# Editing a helical minibinder against a ParB/Sulfiredoxin domain-containing protein

The starting design is a 72-residue minibinder that lays two helices against its target, a ParB/Sulfiredoxin domain-containing protein. All structures and binding outcomes described here come from computation, not measurement.

Target sequence: MTNVITISSQKFLDEEIVAEKIAAEDFTVFVSPSFEIDGEEYRLMLDGHHSFAAAKEAGVEPVIIEQDGTDNDTICLLNAGNIDDFLAVNRNDCDFYDISTGRDVW

Starting binder: SREKIREIAEQREIIIERMVRRFRKEVRKIRRKHDPERSPEVISLMIKQFRKRVNEYNQQFDRRLERALREQ

Co-folded model of the target and the binder:
């Protein structure tokens, strides 16, 4: 078992929402189940992008919660093995990037 | 201030335009797969997700505009 690469397709953040998350100590980040592409294991940040930024600014480790198909219906595509469709449906304001390095992954 | 309001409106346009461009690109990819039974289901889900994201961003920009107007 190797490290799971957490990726995102959202770079836009509202600075006041980040401040609200810091004040509330809300550092919870929601991720997809993991999936494999070319021998590497990934998971997609589905929600909590402001909480992730808040955790980074506060120097705190985020709390990672994995969602399932009842939380996010796009996960049904992933469960069916349709990784490309899952990614296409979840593309937001940018290309997919590794949240730890900031570099695009594919 | 009036300058802040213009900056917020300009930023909204840039981000929404980027999202539309990427959405159209992804729809084209799905249609190229030539799976008439599955493509409508995936495209429907893409539309749902796109509308949700645009609504969320517009709500965030509305809040920013409200704050900027109060500070005038």
């Amino acid at each position: 078992m190797t490290n799971v690469i957490t990726i995102s397709s959202q770079k836009f953040l509202d600075e006041e929402i980040v401040a609200e998350k810091i004040a509330a100590e809300d550092f919870t980040v929601f991720v997809s189940p993991s999936f494999e592409i070319d021998g590497e294991e990934y998971r997609l940040m589905l929600d909590g992008h402001h909480s992730f930024a808040a955790a980074k600014e506060a120097g705190v480790e985020p709390v990672i919660i994995e969602q399932d198909g009842t939380d996010n219906d796009t996960i049904c595509l992933l469960n069916a093995g349709n990784i490309d469709d899952f990614l296409a449906v979840n593309r937001n304001d940018c290309d997919f990037y590794d949240i730890s390095t900031g570099r695009d992954v594919w | 201030s009036r300058e802040k309001i213009r900056e917020i409106a300009e930023q909204r346009e840039i981000i929404i335009e980027r999202m539309v461009r990427r959405f159209r690109k992804e729809v084209r990819k799905i249609r190229r797969k030539h799976d008439p039974e599955r493509s409508p289901e995936v495209i429907s889900l893409m539309i749902k997700q796109f509308r949700k994201r645009v609504n969320e961003y517009n709500q965030q920009f509305d809040r920013r505009l409200e704050r900027a107007l109060r500070e005038q």

The binder's first helix runs past target Ala88, Arg91 and Asp93. Its second stretches from target Asn82 and Asp85, past Thr74 and Val89, to Phe12, Glu16 and Ile17. Each round edits the binder and compares the result with the parent sequence, the best design up to that point.

## Round 1

Arg64 to Phe replaces a second-helix residue that rests against target Asp14. The variant is expected to be a weaker binder. The ring reaches target Phe12 as well as Asp14, but a rigid aromatic group may fit poorly beside that carboxylate.

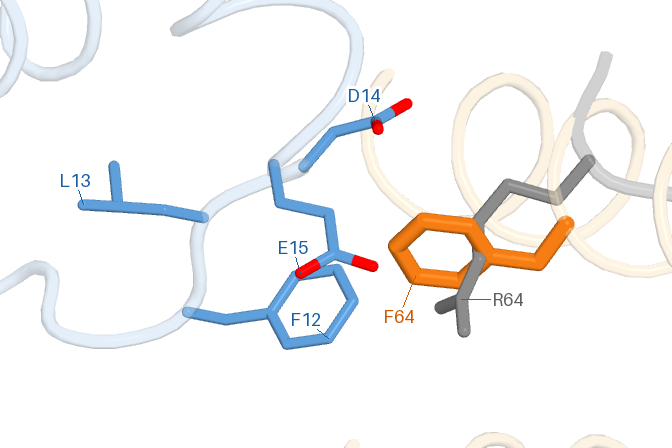
Arg64 to Phe near target Phe12 and Asp14, with the old side chain gray, the new one orange and target residues blue. In every panel, a dashed line is a polar contact in that particular model; the description keeps to bonds found in a majority of the models.

## Round 2

The edits are Val42 to Ala, Tyr57 to Lys and Arg64 to Gln. Val42 touches target Asp85, Arg64 touches Asp14, and Tyr57 lies against Phe12 while hydrogen bonding to Asn92 and Asp93. No real change in binding is expected. Lys57 keeps those partners and forms a salt bridge with target Asp93, Ala42 still meets Asp85, and Gln64 makes only glancing contact. Gains and losses may cancel.

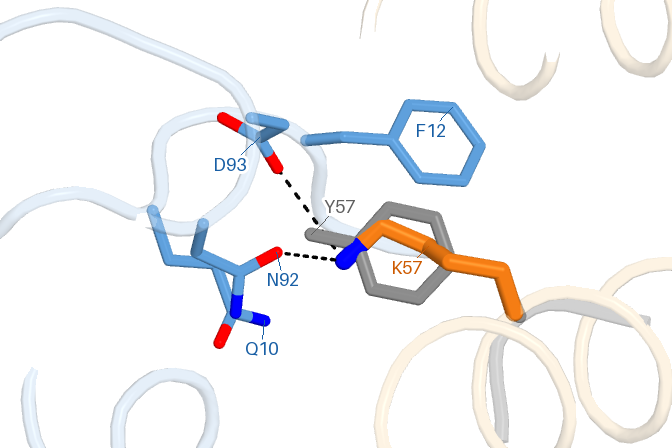
Tyr57 to Lys near target Phe12, Asn92 and Asp93.

## Round 3

This round combines Gln49 to His, Phe61 to Trp and Arg67 to Lys, whose original side chains meet target Thr74, Phe12 and Glu16 respectively. The result is expected to bind about as well as the parent sequence. His49 adds a hydrogen bond to target Asp73 and contact with Val89, and Lys67 retains the salt bridge to Glu16. Trp61 finds no stable partner and binder Tyr57 loses its hydrogen bonds, perhaps offsetting the gain.

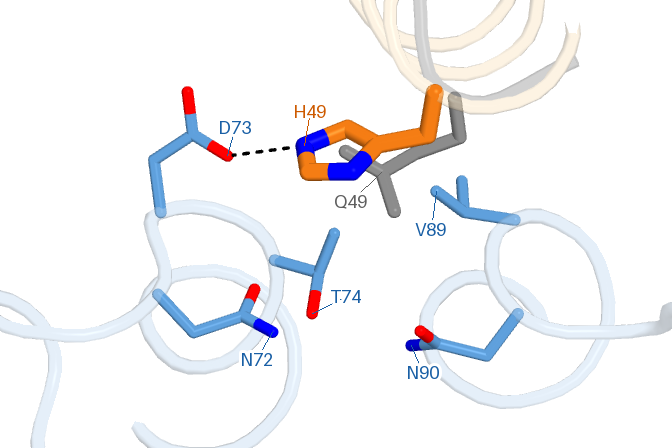
Gln49 to His near target Asp73, Thr74 and Val89.

## Round 4

Glu26 to Lys comes with Phe61 to Tyr and Arg64 to Ala. First-helix Glu26 touches target Ala88 and forms a salt bridge with Arg91, while Phe61 and Arg64 meet Phe12 and Asp14. This design is expected to be a much weaker binder. Lys26 hydrogen bonds to the target backbone, but Tyr61 and Ala64 disengage, as does binder Ile15. Positive charge near target Arg91 and reduced coverage of Phe12 could both contribute.

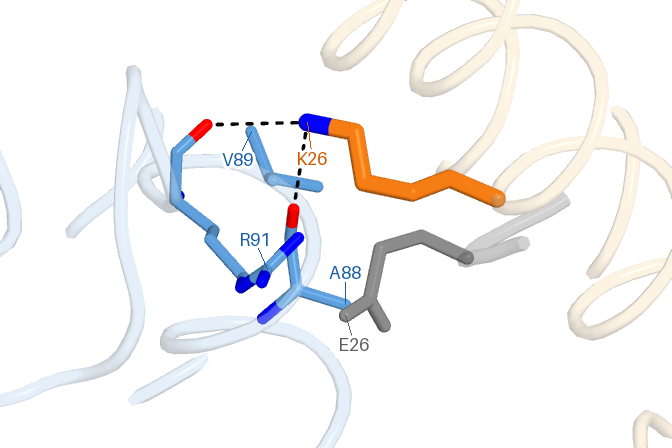
Glu26 to Lys near target Ala88 and Arg91.

## Round 5

Ile30 to Lys alters a first-helix residue that only grazes target Asp85 and Ala88. Predicted binding stays level. Lys30 forms a salt bridge with target Asp85 while binder Lys33 loses its own, so one lysine seems simply to replace another.

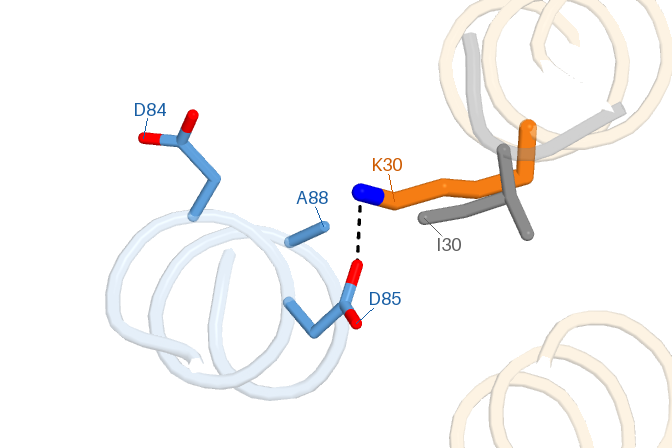
Ile30 to Lys near target Asp85 and Ala88.

## Round 6

Arg38 to Pro, Val42 to Ile and Leu45 to Ser all fall early in the second helix. Arg38 bonds to target Asn82 and Asp85, Val42 touches Asp85, and Leu45 sits against Leu77. A much weaker binder is expected. No reliable placement on the target emerges, so new contacts cannot be read. Proline may disturb the helix and serine gives up hydrophobic surface, but neither is tested alone.

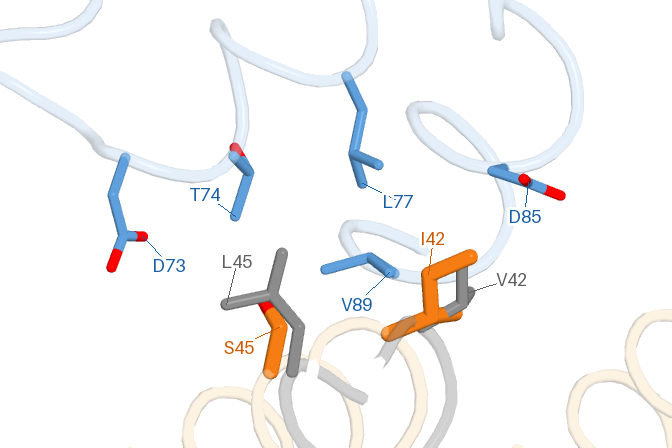
Leu45 to Ser and Val42 to Ile near target Leu77, Asp85 and Val89.

## Round 7

The edits are Ile15 to Ala, Arg38 to Gln and Gln60 to Asp. Ile15 touches target Phe12, Arg38 holds Asn82 and Asp85, and Gln60 meets Ile17. Together they are expected to give a weaker binder. Ala15 and Gln38 lose hold of the target, while Asp60 stays against Ile17. Possible causes include less packing on target Phe12 and a new negative charge near Asp14.

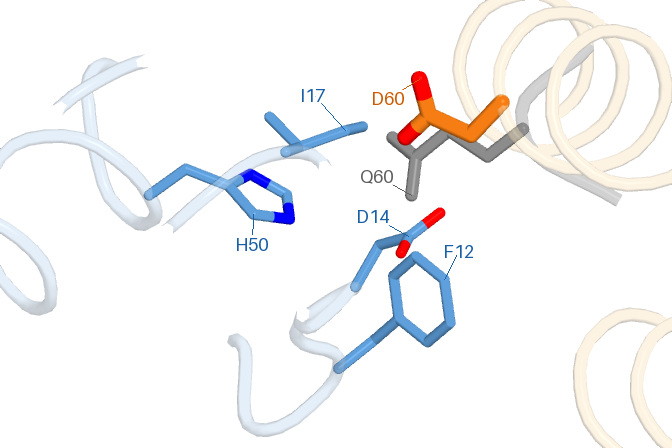
Gln60 to Asp near target Phe12, Asp14 and Ile17.

## Round 8

Glu26 to Asn changes the residue that touches target Ala88 and pairs with Arg91. On its own, this edit is expected to make a weaker binder. Asn26 hardly reaches either partner, plausibly because it has neither glutamate's length nor its charge.

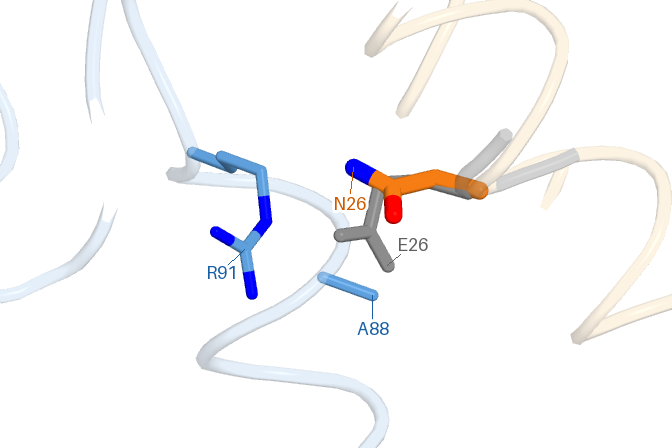
Glu26 to Asn near target Ala88 and Arg91.

## Round 9

Arg38 to His replaces a hydrogen bond donor to target Asn82 and a salt bridge partner of Asp85. Binding is expected to be essentially unchanged. His38 makes no lasting contact, which suggests that the arginine's bonds add little.

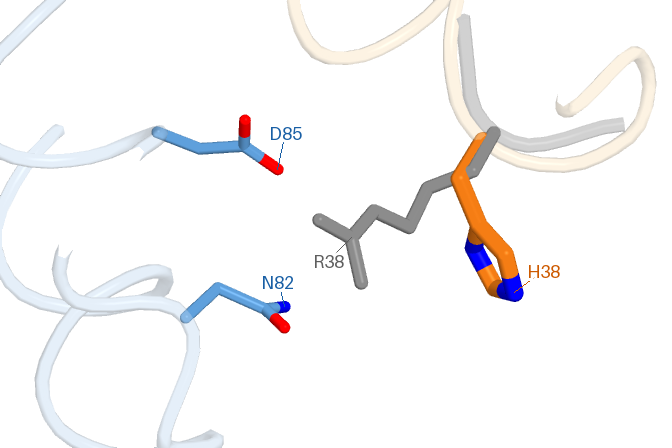
Arg38 to His near target Asn82 and Asp85.

## Round 10

Arg64 to Met returns to the position beside target Asp14. The variant is expected to be a stronger binder and becomes the parent sequence. Met64 touches both target Phe12 and Asp14. Phe64 did too, so the contacts alone do not explain the difference; a slim, flexible hydrophobic chain may settle here more easily than a ring.

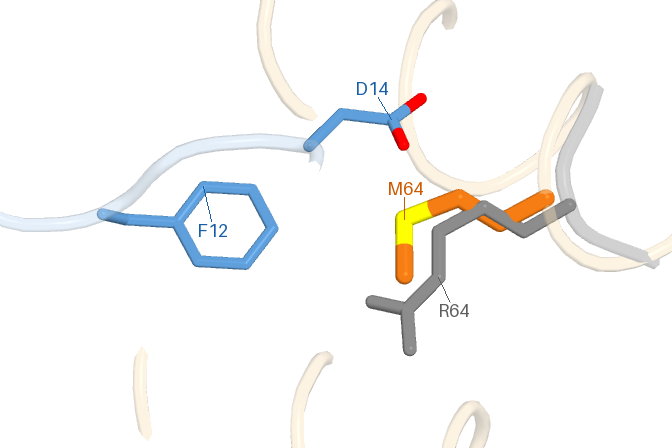
Arg64 to Met near target Phe12 and Asp14.

## Round 11

Glu26 to Lys is joined by His34 to Gln and Tyr57 to Trp. Glu26 pairs with target Arg91, loop residue His34 hydrogen bonds to Asp85, and Tyr57 contacts Gln10, Phe12, Asn92 and Asp93. The expectation is a weaker binder. Trp57 keeps its neighbors but loses the hydrogen bond to target Asp93, Gln34 lets go, and Lys26 touches only Ala88. Repulsion from target Arg91 is again a possible contributor.

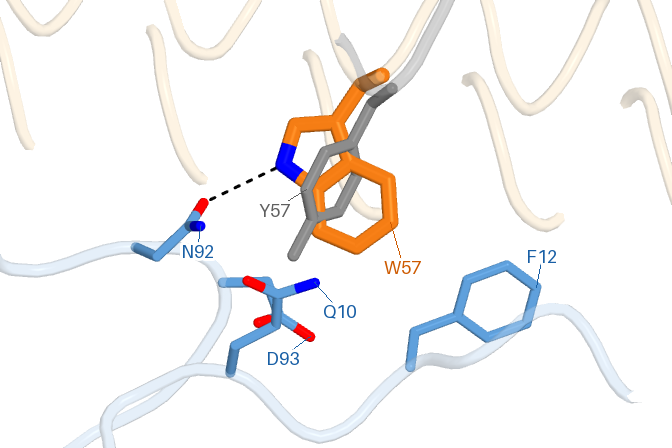
Tyr57 to Trp near target Gln10, Phe12, Asn92 and Asp93.

## Round 12

The edits are Glu26 to Gln, Gln49 to Tyr and Gln60 to Ile. Glu26 meets target Ala88 and Arg91, Gln49 touches Thr74 and Val89, and Gln60 touches Ile17. This combination is expected to be a stronger binder, and all its edits carry forward.

Tyr49 keeps the old contacts and adds packing and hydrogen bonds with target Asn72 and Asp73. Ile60 spreads across target Phe12, Asp14 and Ile17, while Gln26 retains Ala88 without the salt bridge. Broader coverage by the second helix probably helps, though no single edit can be credited.

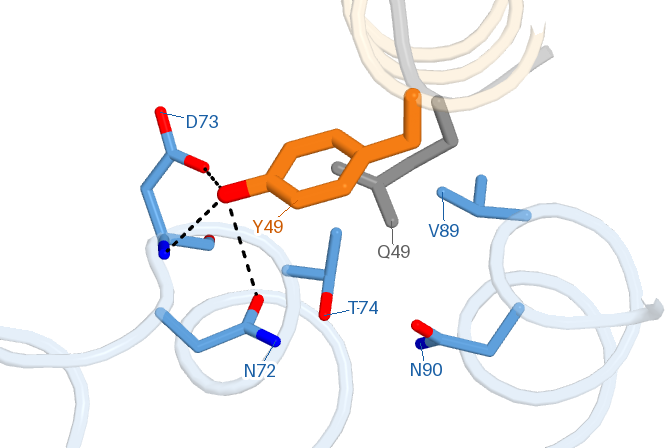
Gln49 to Tyr near target Asn72, Asp73, Thr74 and Val89.

## Round 13

Ile15 to Leu, Arg22 to Ile and Arg53 to Lys are made together. Ile15 touches target Phe12. Arg22 touches Cys94 and pairs with Asp95, but sits near the positive Arg91. Arg53 hydrogen bonds to Asn92 and the backbone of Val89 and Arg91. A stronger binder is expected, and this becomes the parent sequence.

Leu15 extends to target Asp93, Ile22 lies against Arg91 and Asp93, and Lys53 hydrogen bonds to Gln10. Binder Ile30 also settles onto target Asp85 and Ala88. Trading charge repulsion for packing may explain the gain, although the edits are not separated.

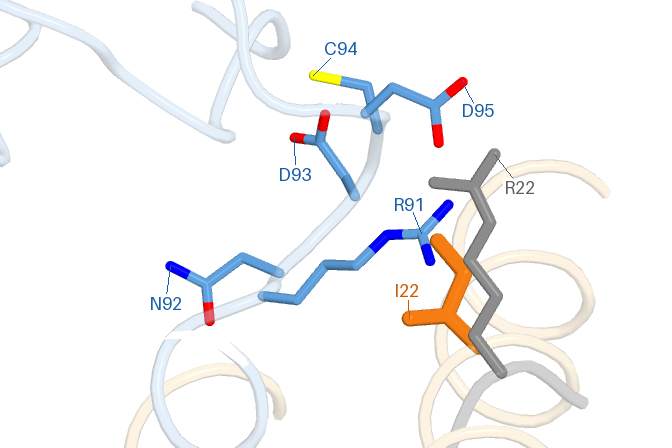
Arg22 to Ile near target Arg91, Asp93, Cys94 and Asp95.

## Round 14

Gln11 to Glu changes a first-helix residue that just brushes target Phe12. The expected binding strength holds steady. Glu11 is equally peripheral, so its charge probably has little to act on.

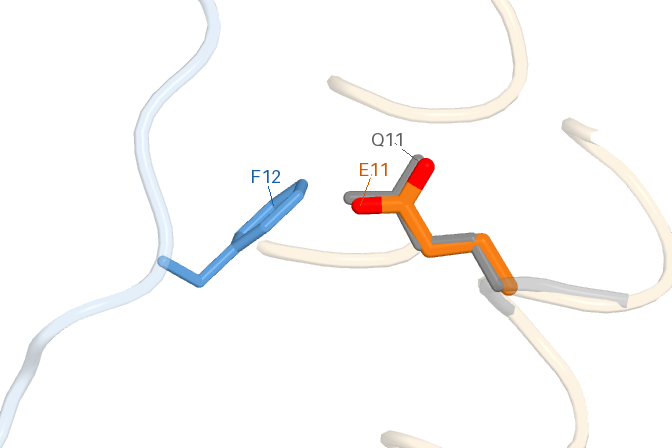
Gln11 to Glu near target Phe12.

## Round 15

Ile60 to Thr shrinks the side chain spanning target Phe12, Asp14 and Ile17. The variant is expected to be a comparable binder. Thr60 loses target Ile17 but keeps the others, suggesting that a smaller branched residue suffices.

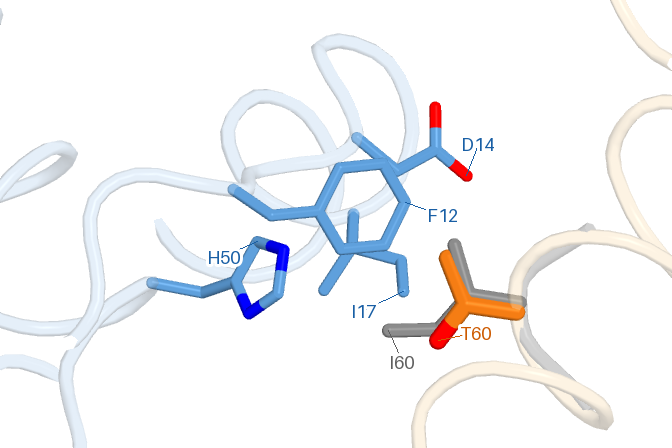
Ile60 to Thr near target Phe12, Asp14 and Ile17.

## Round 16

Gln26 to Asp places an acid where the binder touches target Ala88. Neither a stronger nor a weaker binder is expected. Asp26 restores the salt bridge to target Arg91, but binder Lys29 now lies near that same positive charge, possibly canceling the benefit.

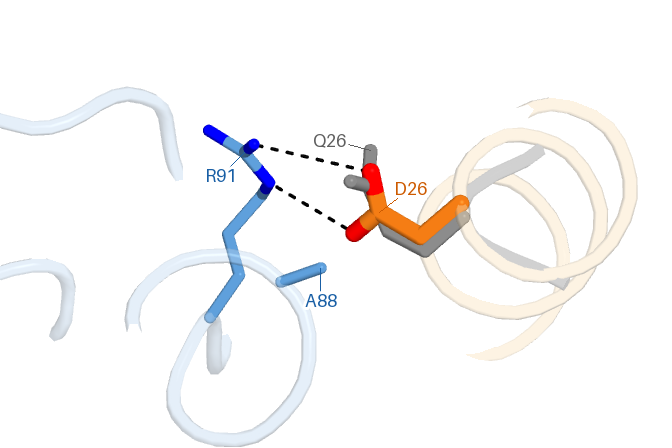
Gln26 to Asp near target Ala88 and Arg91.

## Round 17

The edits are Lys29 to Arg, Met46 to Ile and Tyr57 to Phe. Lys29 has no regular partner, Met46 touches target Val89, and Tyr57 lies against Gln10, Phe12 and Asp93, hydrogen bonding to the last. Predicted binding matches that of the parent sequence. Arg29 reaches the backbone of target Asp84, while Ile46 and Phe57 preserve the packing. The tyrosine hydroxyl appears dispensable in this combination.

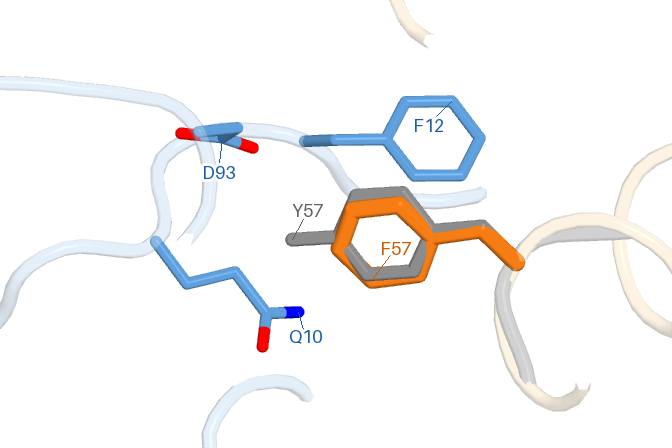
Tyr57 to Phe near target Gln10, Phe12 and Asp93.

## Round 18

Arg18 to Ile accompanies Gln26 to Leu and Lys53 to Met. Arg18 skims target Asp93, Gln26 touches Ala88, and Lys53 meets Asn92 and hydrogen bonds to Gln10. The design is expected to be a far weaker binder. Its position on the target is too uncertain to assign contacts. Every replacement is nonpolar, which may suit this polar stretch of the target poorly.

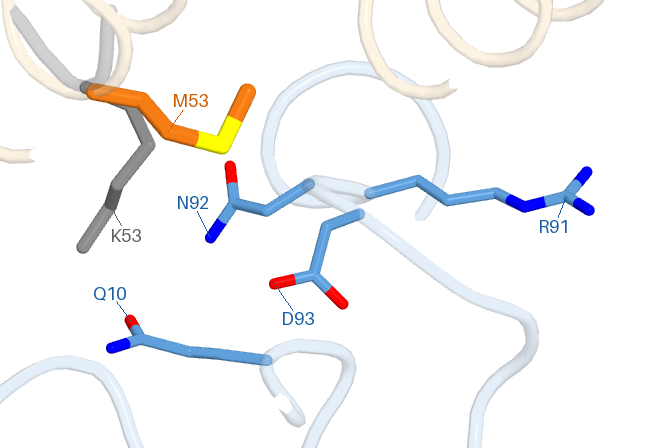
Lys53 to Met, with the variant laid onto the earlier design's pose, near target Gln10, Asn92 and Asp93.

## Round 19

This round makes Lys48 to Asp, Lys53 to Gln and Ile60 to Leu. Lys48 forms a salt bridge with target Asp73, Lys53 bonds to Gln10, and Ile60 covers Phe12, Asp14 and Ile17. The outcome is expected to be a weaker binder. Asp48 disengages, Gln53 keeps only target Asn92, and Leu60 trades Asp14 for His50. Binder Tyr49 also loses its hydrogen bonds to target Asp73, so the charge reversal next door is a plausible cause.

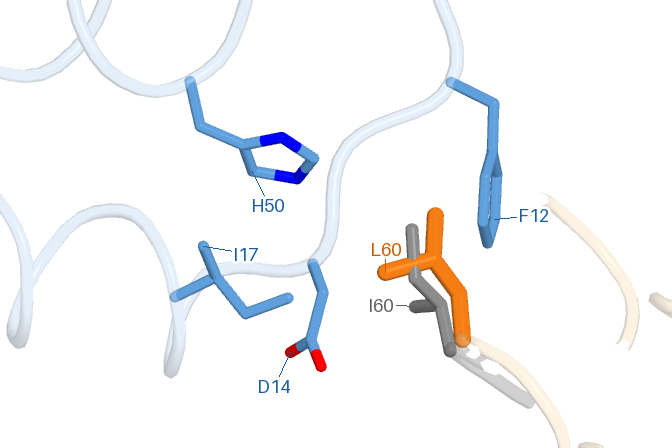
Ile60 to Leu near target Phe12, Ile17 and His50.

## The resulting design

The best design comes from round 13. It carries Ile15 to Leu, Arg22 to Ile, Glu26 to Gln, Gln49 to Tyr, Arg53 to Lys, Gln60 to Ile and Arg64 to Met. It is expected to be a much stronger binder than the starting design, and its interface is modelled with confidence.

Final binder: SREKIREIAEQREILIERMVRIFRKQVRKIRRKHDPERSPEVISLMIKYFRKKVNEYNQIFDRMLERALREQ

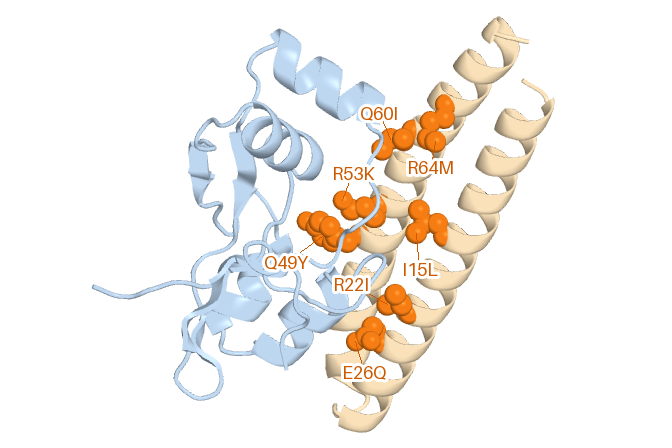
The whole final complex, with the target pale blue, the binder pale orange and side chains that differ from the start as orange spheres.

## What this target wants from a binder

The predictions favor hydrophobic coverage around target Phe12 and Asp14, supplied by binder Leu15, Tyr57, Ile60, Phe61 and Met64. Position 64 gives the clearest evidence, preferring flexible methionine to arginine or phenylalanine. Position 60 also accepts threonine.

Mostly on the evidence of combined edits, they also favor Tyr49 and positive Lys48 at target Asp73, Leu45 and Met46 against Val89, uncharged Ile22 beside Arg91, and lysine or arginine at 53 near Asn92. Binder position 26 suits glutamine or an acid. Extra salt bridges to target Asp85 or Arg91 bring no evident predicted gain.

The predictions argue against asparagine at binder position 26. Less certainly, they disfavor lysine there, an acid at 48, nonpolar residues at 18, 26 and 53 together, and proline at 38 combined with isoleucine at 42 and serine at 45.